The target was an HTH marR-type domain-containing protein.

Target sequence: MNTSIPSEQSAILAQSLQTAMRKLRRRLRQQSTLSELSASQLAVLHHLENEGAETVSALARSEGIRPQSMAAIVNSLMAAGFITGNPDPNDGRQTLLSLTDAWYAWVMPRRALRKDWLTRSISASLSEDEQETLSQAISLINRLTDDASNGK

Starting minibinder sequence: SPSPKQIVSKLLRSAGRLMRRLLRRDAGDDVDVDKAVAADDDDELEGFSDEAIFATRLVAFLPDLYEILSQ

A model of the two together, with the target as the first chain:
Amino acid sequence: MNTSIPSEQSAILAQSLQTAMRKLRRRLRQQSTLSELSASQLAVLHHLENEGAETVSALARSEGIRPQSMAAIVNSLMAAGFITGNPDPNDGRQTLLSLTDAWYAWVMPRRALRKDWLTRSISASLSEDEQETLSQAISLINRLTDDASNGK
Amino acid sequence: SPSPKQIVSKLLRSAGRLMRRLLRRDAGDDVDVDKAVAADDDDELEGFSDEAIFATRLVAFLPDLYEILSQ
């Protein structure tokens, strides 16, 4: 384990990575209408997509926010028609939230546009050797984002 | 075994919790997290620690990665 002060190169790389991520995010959002949804809204939608139906309290715990704040996010998504609620069969005082067909009808064409743009951009702008370098860089970024690496 | 999409979703939740803790540490409980995540340049996040900015940029990027993997 290295307990030394980080090198100047590491500090420059950290700043450069932050800048690159911001620029890439901006271009990706230009290719889709996901900019119409806040980060908090997307987090809930993605959570429900991956974990299935959940209560507001379970969502709040998983996302690390207060139940009142989660309720506001949920209400906005219900108003948009992207999620719906039904009584929890295991606890009738709780509402289970799930994604609607309207969400999938809205998001699936947008996913296709984003994938299409990114695939074309990589193919048009990067050589085969550069694509391999990018693949290796993605592997390194995954190592930085690993729960063990990020737990500090 | 978890798919890449599931891995990104779990990472987004962890990064989100970290980001919220750091932003609240640096600017108090009233910080507008969605505004911080939506910021287009580093000047809008002036005054936050490098760790908070990094976590915020990660939280801003991971939903887009999730969407790409959801094809």
């Amino acid at each position: 384990m290295n307990t030394s002060i980080p090198s100047e190169q590491s500090a420059i790389l950290a700043q450069s990575l932050q800048t690159a991520m911001r620029k890439l995010r901006r271009r990706l959002r230009q290719q889709s209408t996901l900019s119409e949804l806040s980060a908090s809204q997307l987090a809930v939608l993605h959570h429900l997509e991956n974990e299935g139906a959940e209560t507001v309290s379970a969502l709040a715990r998983s996302e690390g926010i207060r139940p009142q704040s989660m309720a506001a996010i949920v209400n906005s998504l219900m108003a948009a028609g992207f999620i719906t609620g039904n009584p929890d069969p295991n606890d009738g005082r709780q509402t289970l939230l799930s994604l609607t067909d309207a969400w999938y009808a809205w998001v699936m064409p947008r996913r296709a546009l984003r994938k299409d743009w990114l695939t074309r951009s990589i193919s048009a702008s990067l050589s085969e050797d550069e694509q391999e370098t990018l693949s290796q860089a993605i592997s390194l970024i995954n190592r930085l984002t690993d729960d063990a690496s990020n737990g500090k | 075994s978890p798919s890449p999409k599931q891995i990104v979703s779990k990472l987004l939740r962890s990064a989100g919790r970290l980001m919220r803790r750091l932003l609240r540490r640096d600017a108090g409980d009233d910080v507008d997290v969605d505004k911080a995540v939506a910021a287009d340049d580093d000047d809008e996040l002036e005054g936050f620690s490098d760790e908070a900015i990094f976590a915020t940029r990660l939280v801003a990027f991971l939903p887009d990665l999730y969407e790409i993997l959801s094809q």

All structures and interface effects described here were predicted by computation, not measured.

The first candidate put tyrosine in place of the binder's Glu67 and proline in place of its Gln71. Glu67 had touched the target's Leu34, hydrogen-bonded to His46 and formed a salt bridge with Arg111, whose backbone bonded to Gln71. Computed binding was essentially unchanged, and the starting design remained the incumbent. The tyrosine lay against His46 and Arg111, perhaps offsetting the lost polar bonds, while the proline made no lasting contact.

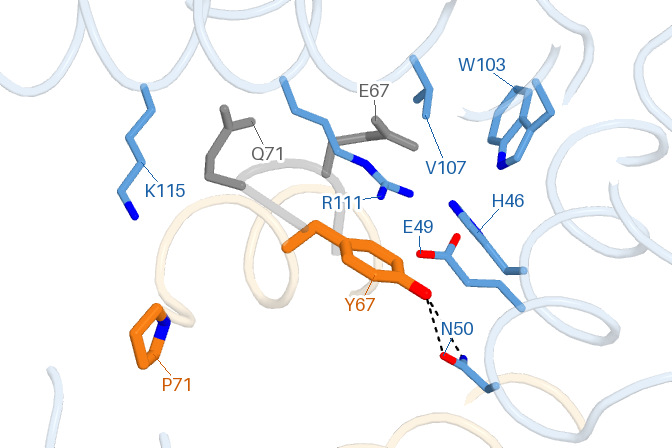
Tyrosine in place of Glu67 and proline in place of Gln71 near the target's His46, Arg111 and Lys115, with old side chains gray, new ones orange and target residues blue. The close-ups each come from a single predicted structure, whose polar contacts are dashed; the text counts only contacts that most of the models share.

Next came aspartate in place of Ala38, which grazed the target's Arg25, and leucine in place of Arg57, which sat near the like charges of its Arg22 and Arg25. The pair came out far behind in the prediction. The binder could not be placed reliably, so neither replacement could be singled out.

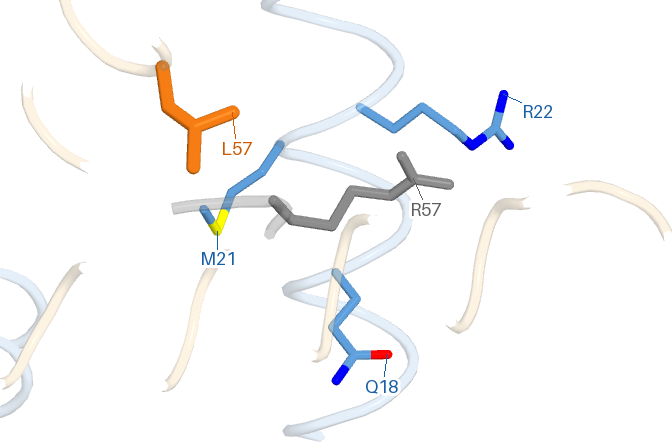
Leucine in place of Arg57, overlaid on the incumbent's pose near the target's Gln18, Met21 and Arg22.

Aspartate in place of Glu67 shortened the side chain that reached the target's Leu34, His46 and Arg111. The modelled interface held level, and the incumbent stayed. Aspartate lost Leu34 but kept the hydrogen bond and salt bridge, suggesting that either acid could serve.

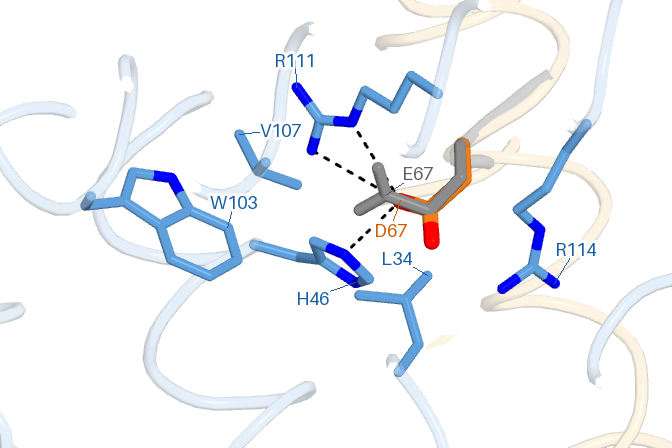
Aspartate in place of Glu67, with the target's Leu34, His46 and Arg111.

Tyrosine went in place of Pro63, a residue of the binder's third helix that only brushed the target's Leu42 and His46. Computed binding went up sharply, and this candidate became the incumbent. The tyrosine packed against both residues and the target's Ala39, also hydrogen-bonding to that alanine's backbone. Its ring probably filled space that proline had left empty.

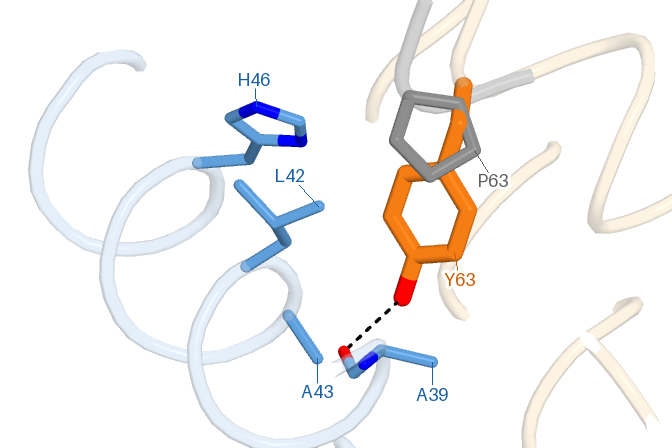
Tyrosine in place of Pro63, with the target's Ala39, Leu42, Ala43 and His46.

The following candidate carried proline in place of Ser14 and isoleucine in place of Phe61, neither of which touched the target consistently in the incumbent. The modelled interface improved, and both replacements were kept. Pro14 found no partner and Ile61 just reached the target's Met21. Elsewhere, the binder's Leu12 met the target's His46, and its Arg13 paired with the target's Glu63, while some other contacts lapsed. The binder may have settled differently, but the credit could not be divided.

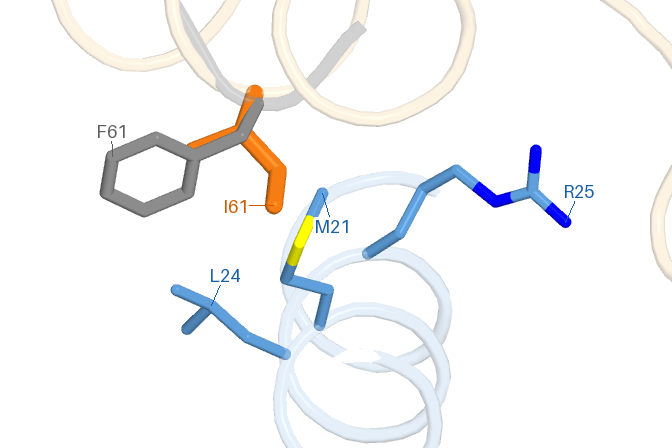
Isoleucine in place of Phe61 near the target's Met21, Leu24 and Arg25, with the earlier binder overlaid on the new pose.

Tyrosine was then tried in place of Arg57, which still faced the target's Arg22 and Arg25. The replacement was predicted to stabilize the complex and joined the incumbent. Tyr57 rested against both arginines and the target's Gln18 and Met21. It likely helped by exchanging charge repulsion for a broad, neutral packing surface.

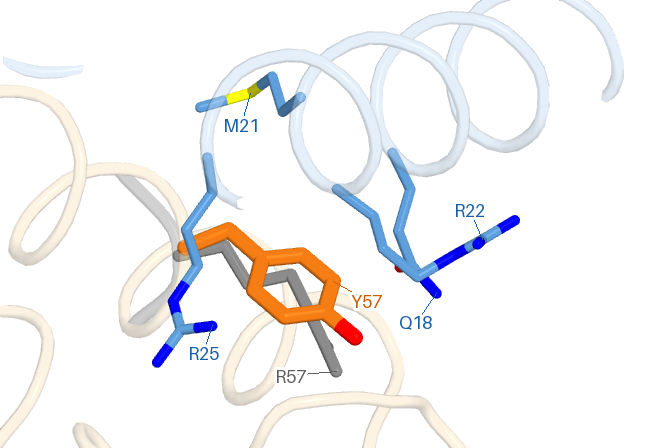
Tyrosine in place of Arg57, with the target's Gln18, Met21, Arg22 and Arg25.

Histidine in place of Pro14, which had no regular partner, was combined with serine in place of Arg21, which skimmed the target's Ser149. The modelled interface deteriorated severely. Neither new residue engaged the target, and contacts with its His46, Gly64 and Arg29 disappeared elsewhere. The small local changes did not explain so large a decline.

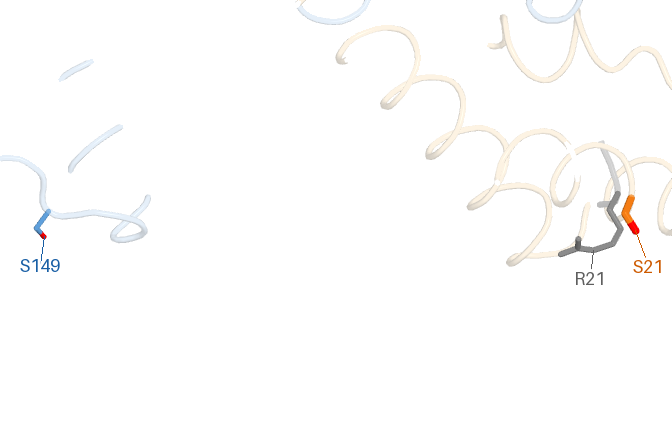
Serine in place of Arg21, with the target's Ser149.

Another candidate had tryptophan in place of Asp42, a loop residue salt-bridged to the target's Arg22, and isoleucine in place of Tyr63, which covered the target's Ala39, Leu42, Ala43 and His46. Computed binding went down steeply. Tryptophan leaned on the target's Arg25, and isoleucine reached only Ala39 and Leu42. The lost charge pair, the reduced packing or both may have been responsible.

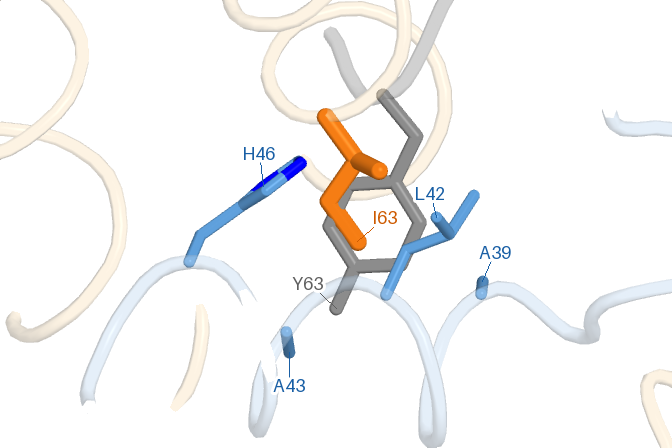
Isoleucine in place of Tyr63, with the target's Ala39, Leu42, Ala43 and His46.

In the binder's first helix, valine went in place of Leu12 and methionine in place of Arg17. Leu12 had touched the target's His46, while Arg17 had lain against the target's Glu63 and hydrogen-bonded to the backbone of Arg61 and Ser62. The combination was computed to be unfavorable. Valine merely grazed the target's Asn50, and methionine retained Glu63 without the hydrogen bonds, so either could have contributed.

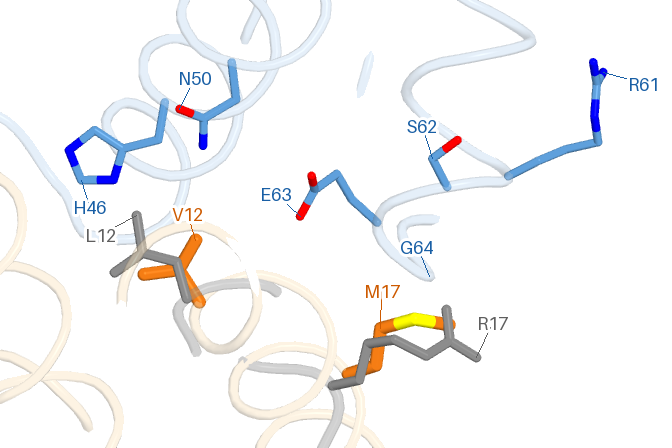
Valine in place of Leu12 and methionine in place of Arg17, with the target's His46, Asn50 and Arg61 through Gly64.

Alanine in place of Arg17, on its own, trimmed the side chain that met the target's Arg61, Ser62 and Glu63. This candidate came out behind in the prediction. Alanine had no stable contact, and the binder's Arg20 also lost its bond to the Glu63 backbone. Position 17 apparently needed more reach.

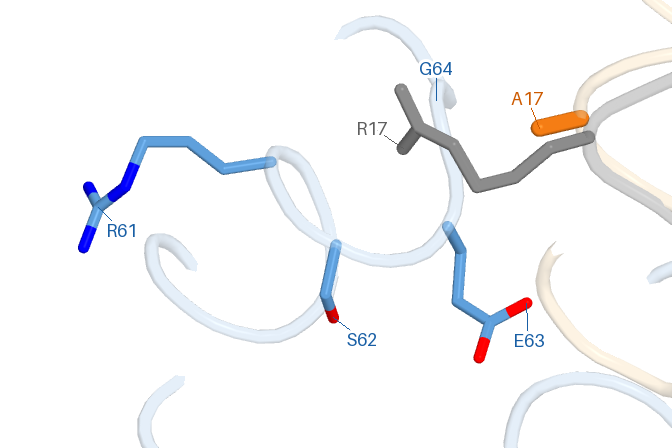
Alanine in place of Arg17, with the target's Arg61 through Gly64.

Lysine in place of Arg17 offered a different basic group to the same stretch of target backbone. The prediction showed little difference, and arginine was retained. Lysine lacked the backbone hydrogen bonds but ran along the target's Ser62, Glu63 and Gly64. Taken with the alanine result, this suggested that length and positive charge mattered more than those particular bonds.

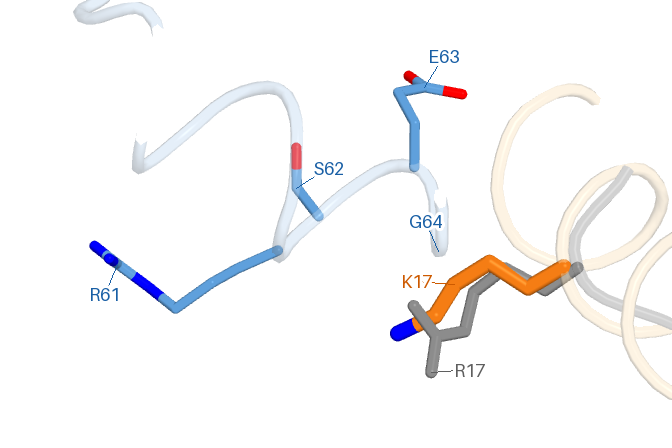
Lysine in place of Arg17, with the target's Arg61 through Gly64.

One helical turn along, valine was put in place of Arg20, which bonded to the backbone of the target's Glu63 and rested on Ile65. The replacement was predicted to destabilize the complex greatly. Valine held no contact, and the binder's Leu12, Arg17 and Arg24 also lost interactions. The long arginine may have steadied the whole first helix against the target.

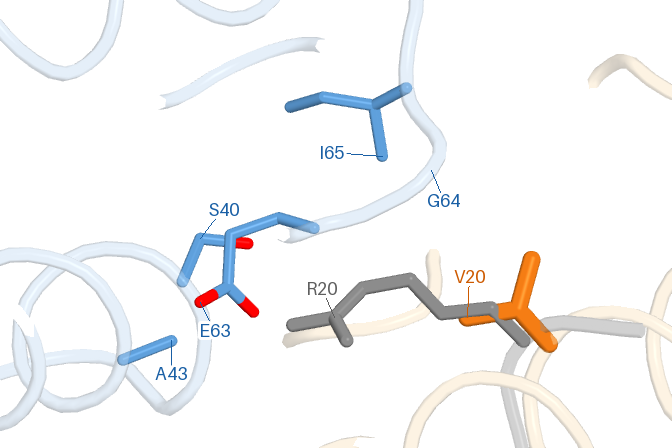
Valine in place of Arg20, with the target's Glu63, Gly64 and Ile65.

Proline in place of the binder's Ala39 altered a loop residue whose backbone hydrogen-bonded to the target's Arg25. Computed binding fell a long way. That bond vanished, as did the links from the binder's Ala38 and Asp40 to the target's Arg29. Proline's constrained backbone probably disfavored the loop shape that served both arginines.

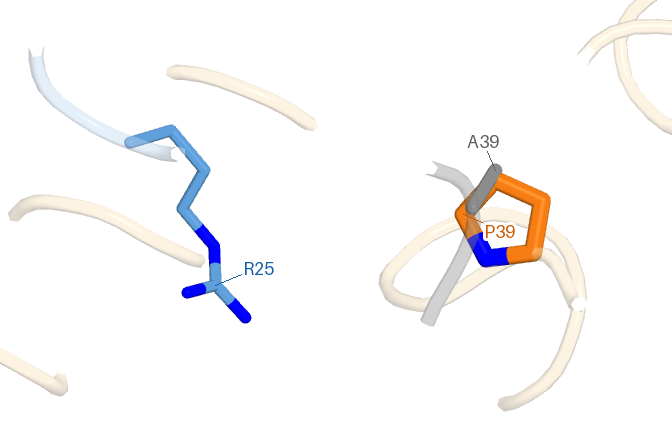
Proline in place of the binder's Ala39, with the target's Arg25.

In the binder's second helix, glutamate went in place of Asp34, which touched the target's Ser38 and hydrogen-bonded to both the side chain and backbone of Ser40. The modelled interface deteriorated markedly. Glutamate still bonded to Ser40 and added the backbone of the target's Ala39, so the contacts gave no clear explanation. Its extra length may have been awkward at the start of this target helix.

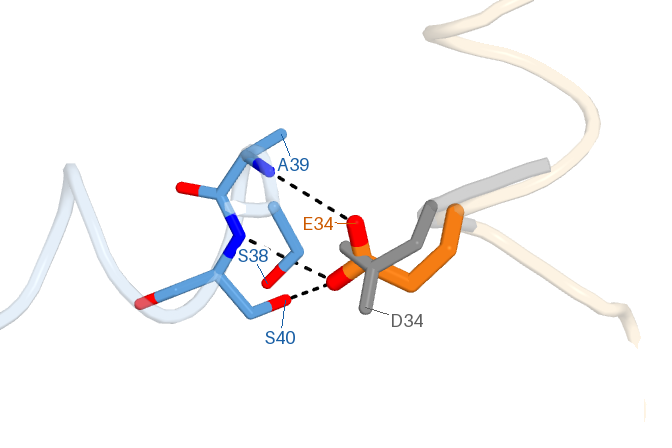
Glutamate in place of Asp34, with the target's Ser38, Ala39 and Ser40.

Valine in place of Asp64 changed a third-helix residue that lay against the target's Leu28 and formed a salt bridge with Arg114. The candidate fell far behind in the prediction, and no dependable binding arrangement emerged. Loss of the charge pair was a plausible cause, though there were no new contacts to check.

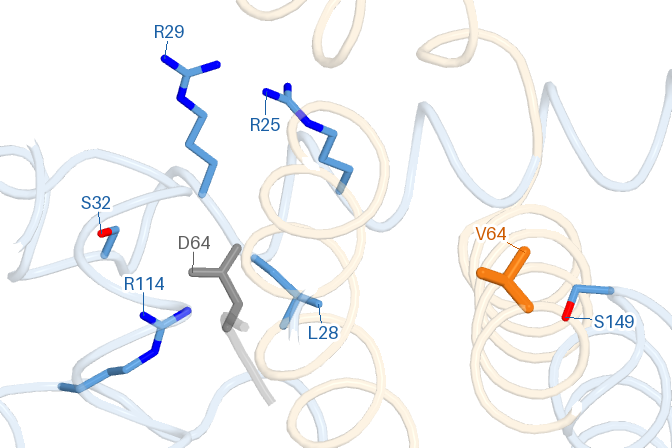
Valine in place of Asp64, overlaid on the incumbent's pose near the target's Leu28, Ser32 and Arg114.

Leucine was tried in place of Ile61, which by then nestled among the target's Met21, Leu24, Arg25 and Leu28. This was computed to be strongly unfavorable. Leucine kept only Met21, and the binder's Ile53, Phe54 and Tyr57 each lost some packing. Since the two side chains are isomers, the fit probably depended on where they branched.

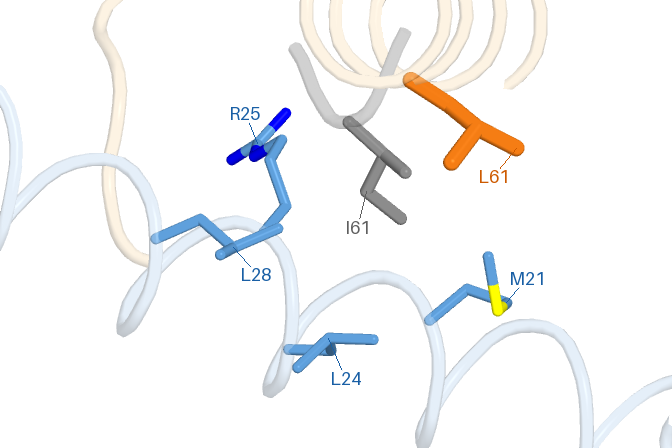
Leucine in place of Ile61, with the target's Met21, Leu24, Arg25 and Leu28.

Phenylalanine in place of Val37 enlarged a residue that touched the target's Ala39 and bonded through its own backbone to the target's Arg25. Computed binding went down. Both contacts survived, but others with the target's Gln18, Arg29 and Glu63 were lost, possibly because the ring nudged the binder out of position.

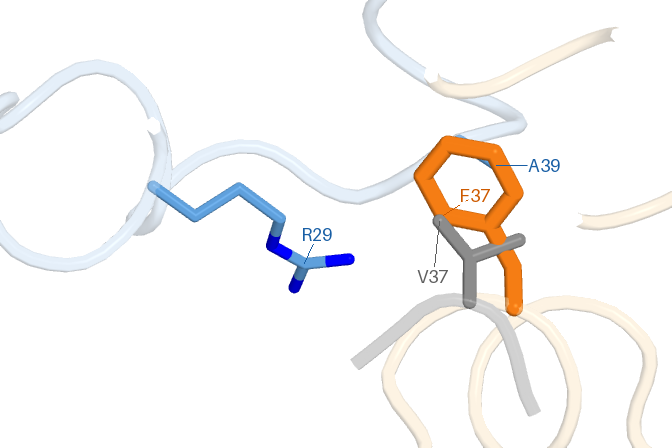
Phenylalanine in place of Val37, with the target's Arg29 and Ala39.

The best design overall carried proline in place of Ser14, tyrosine in place of Arg57, isoleucine in place of Phe61 and tyrosine in place of Pro63. It came out far ahead of the start in the prediction, with a confidently modelled interface.

Final sequence: SPSPKQIVSKLLRPAGRLMRRLLRRDAGDDVDVDKAVAADDDDELEGFSDEAIFATYLVAILYDLYEILSQ

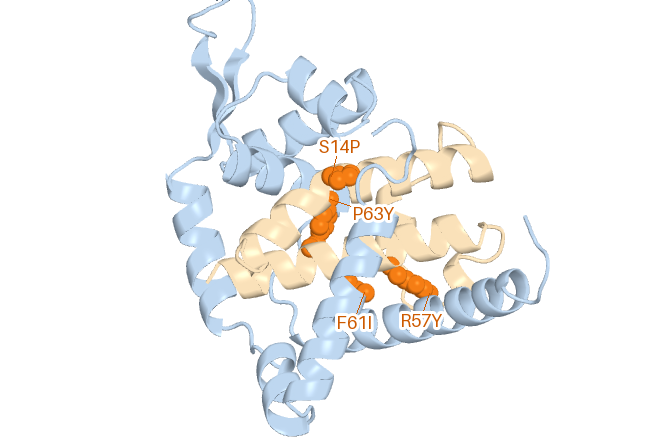
The whole final complex, with the target pale blue, the binder pale orange and the side chains that differ from the start as orange spheres.

Against this target, the predictions favored a binder whose third helix combined close packing with complementary charges. Tyrosine suited position 63, against the target's Ala39 to His46 surface, and beat arginine at 57, beside the target's Arg22 and Arg25. Isoleucine at 61 fitted the target's Met21 to Leu28 patch. Aspartate at 64 paired with the target's Arg114, while the more tolerant position 67 could meet its Arg111 with either acid.

Elsewhere on the binder, the predictions favored a long basic residue at 17 and arginine at 20 near the target's Glu63, aspartate at 34 for its Ser40, and an acidic loop facing its Arg22, Arg25 and Arg29. They disfavored short nonpolar side chains at binder positions 17, 20 and 64, a bulky ring at 37 and proline at 39. Even the conservative choices of glutamate at 34 and leucine at 61 carried a large predicted cost.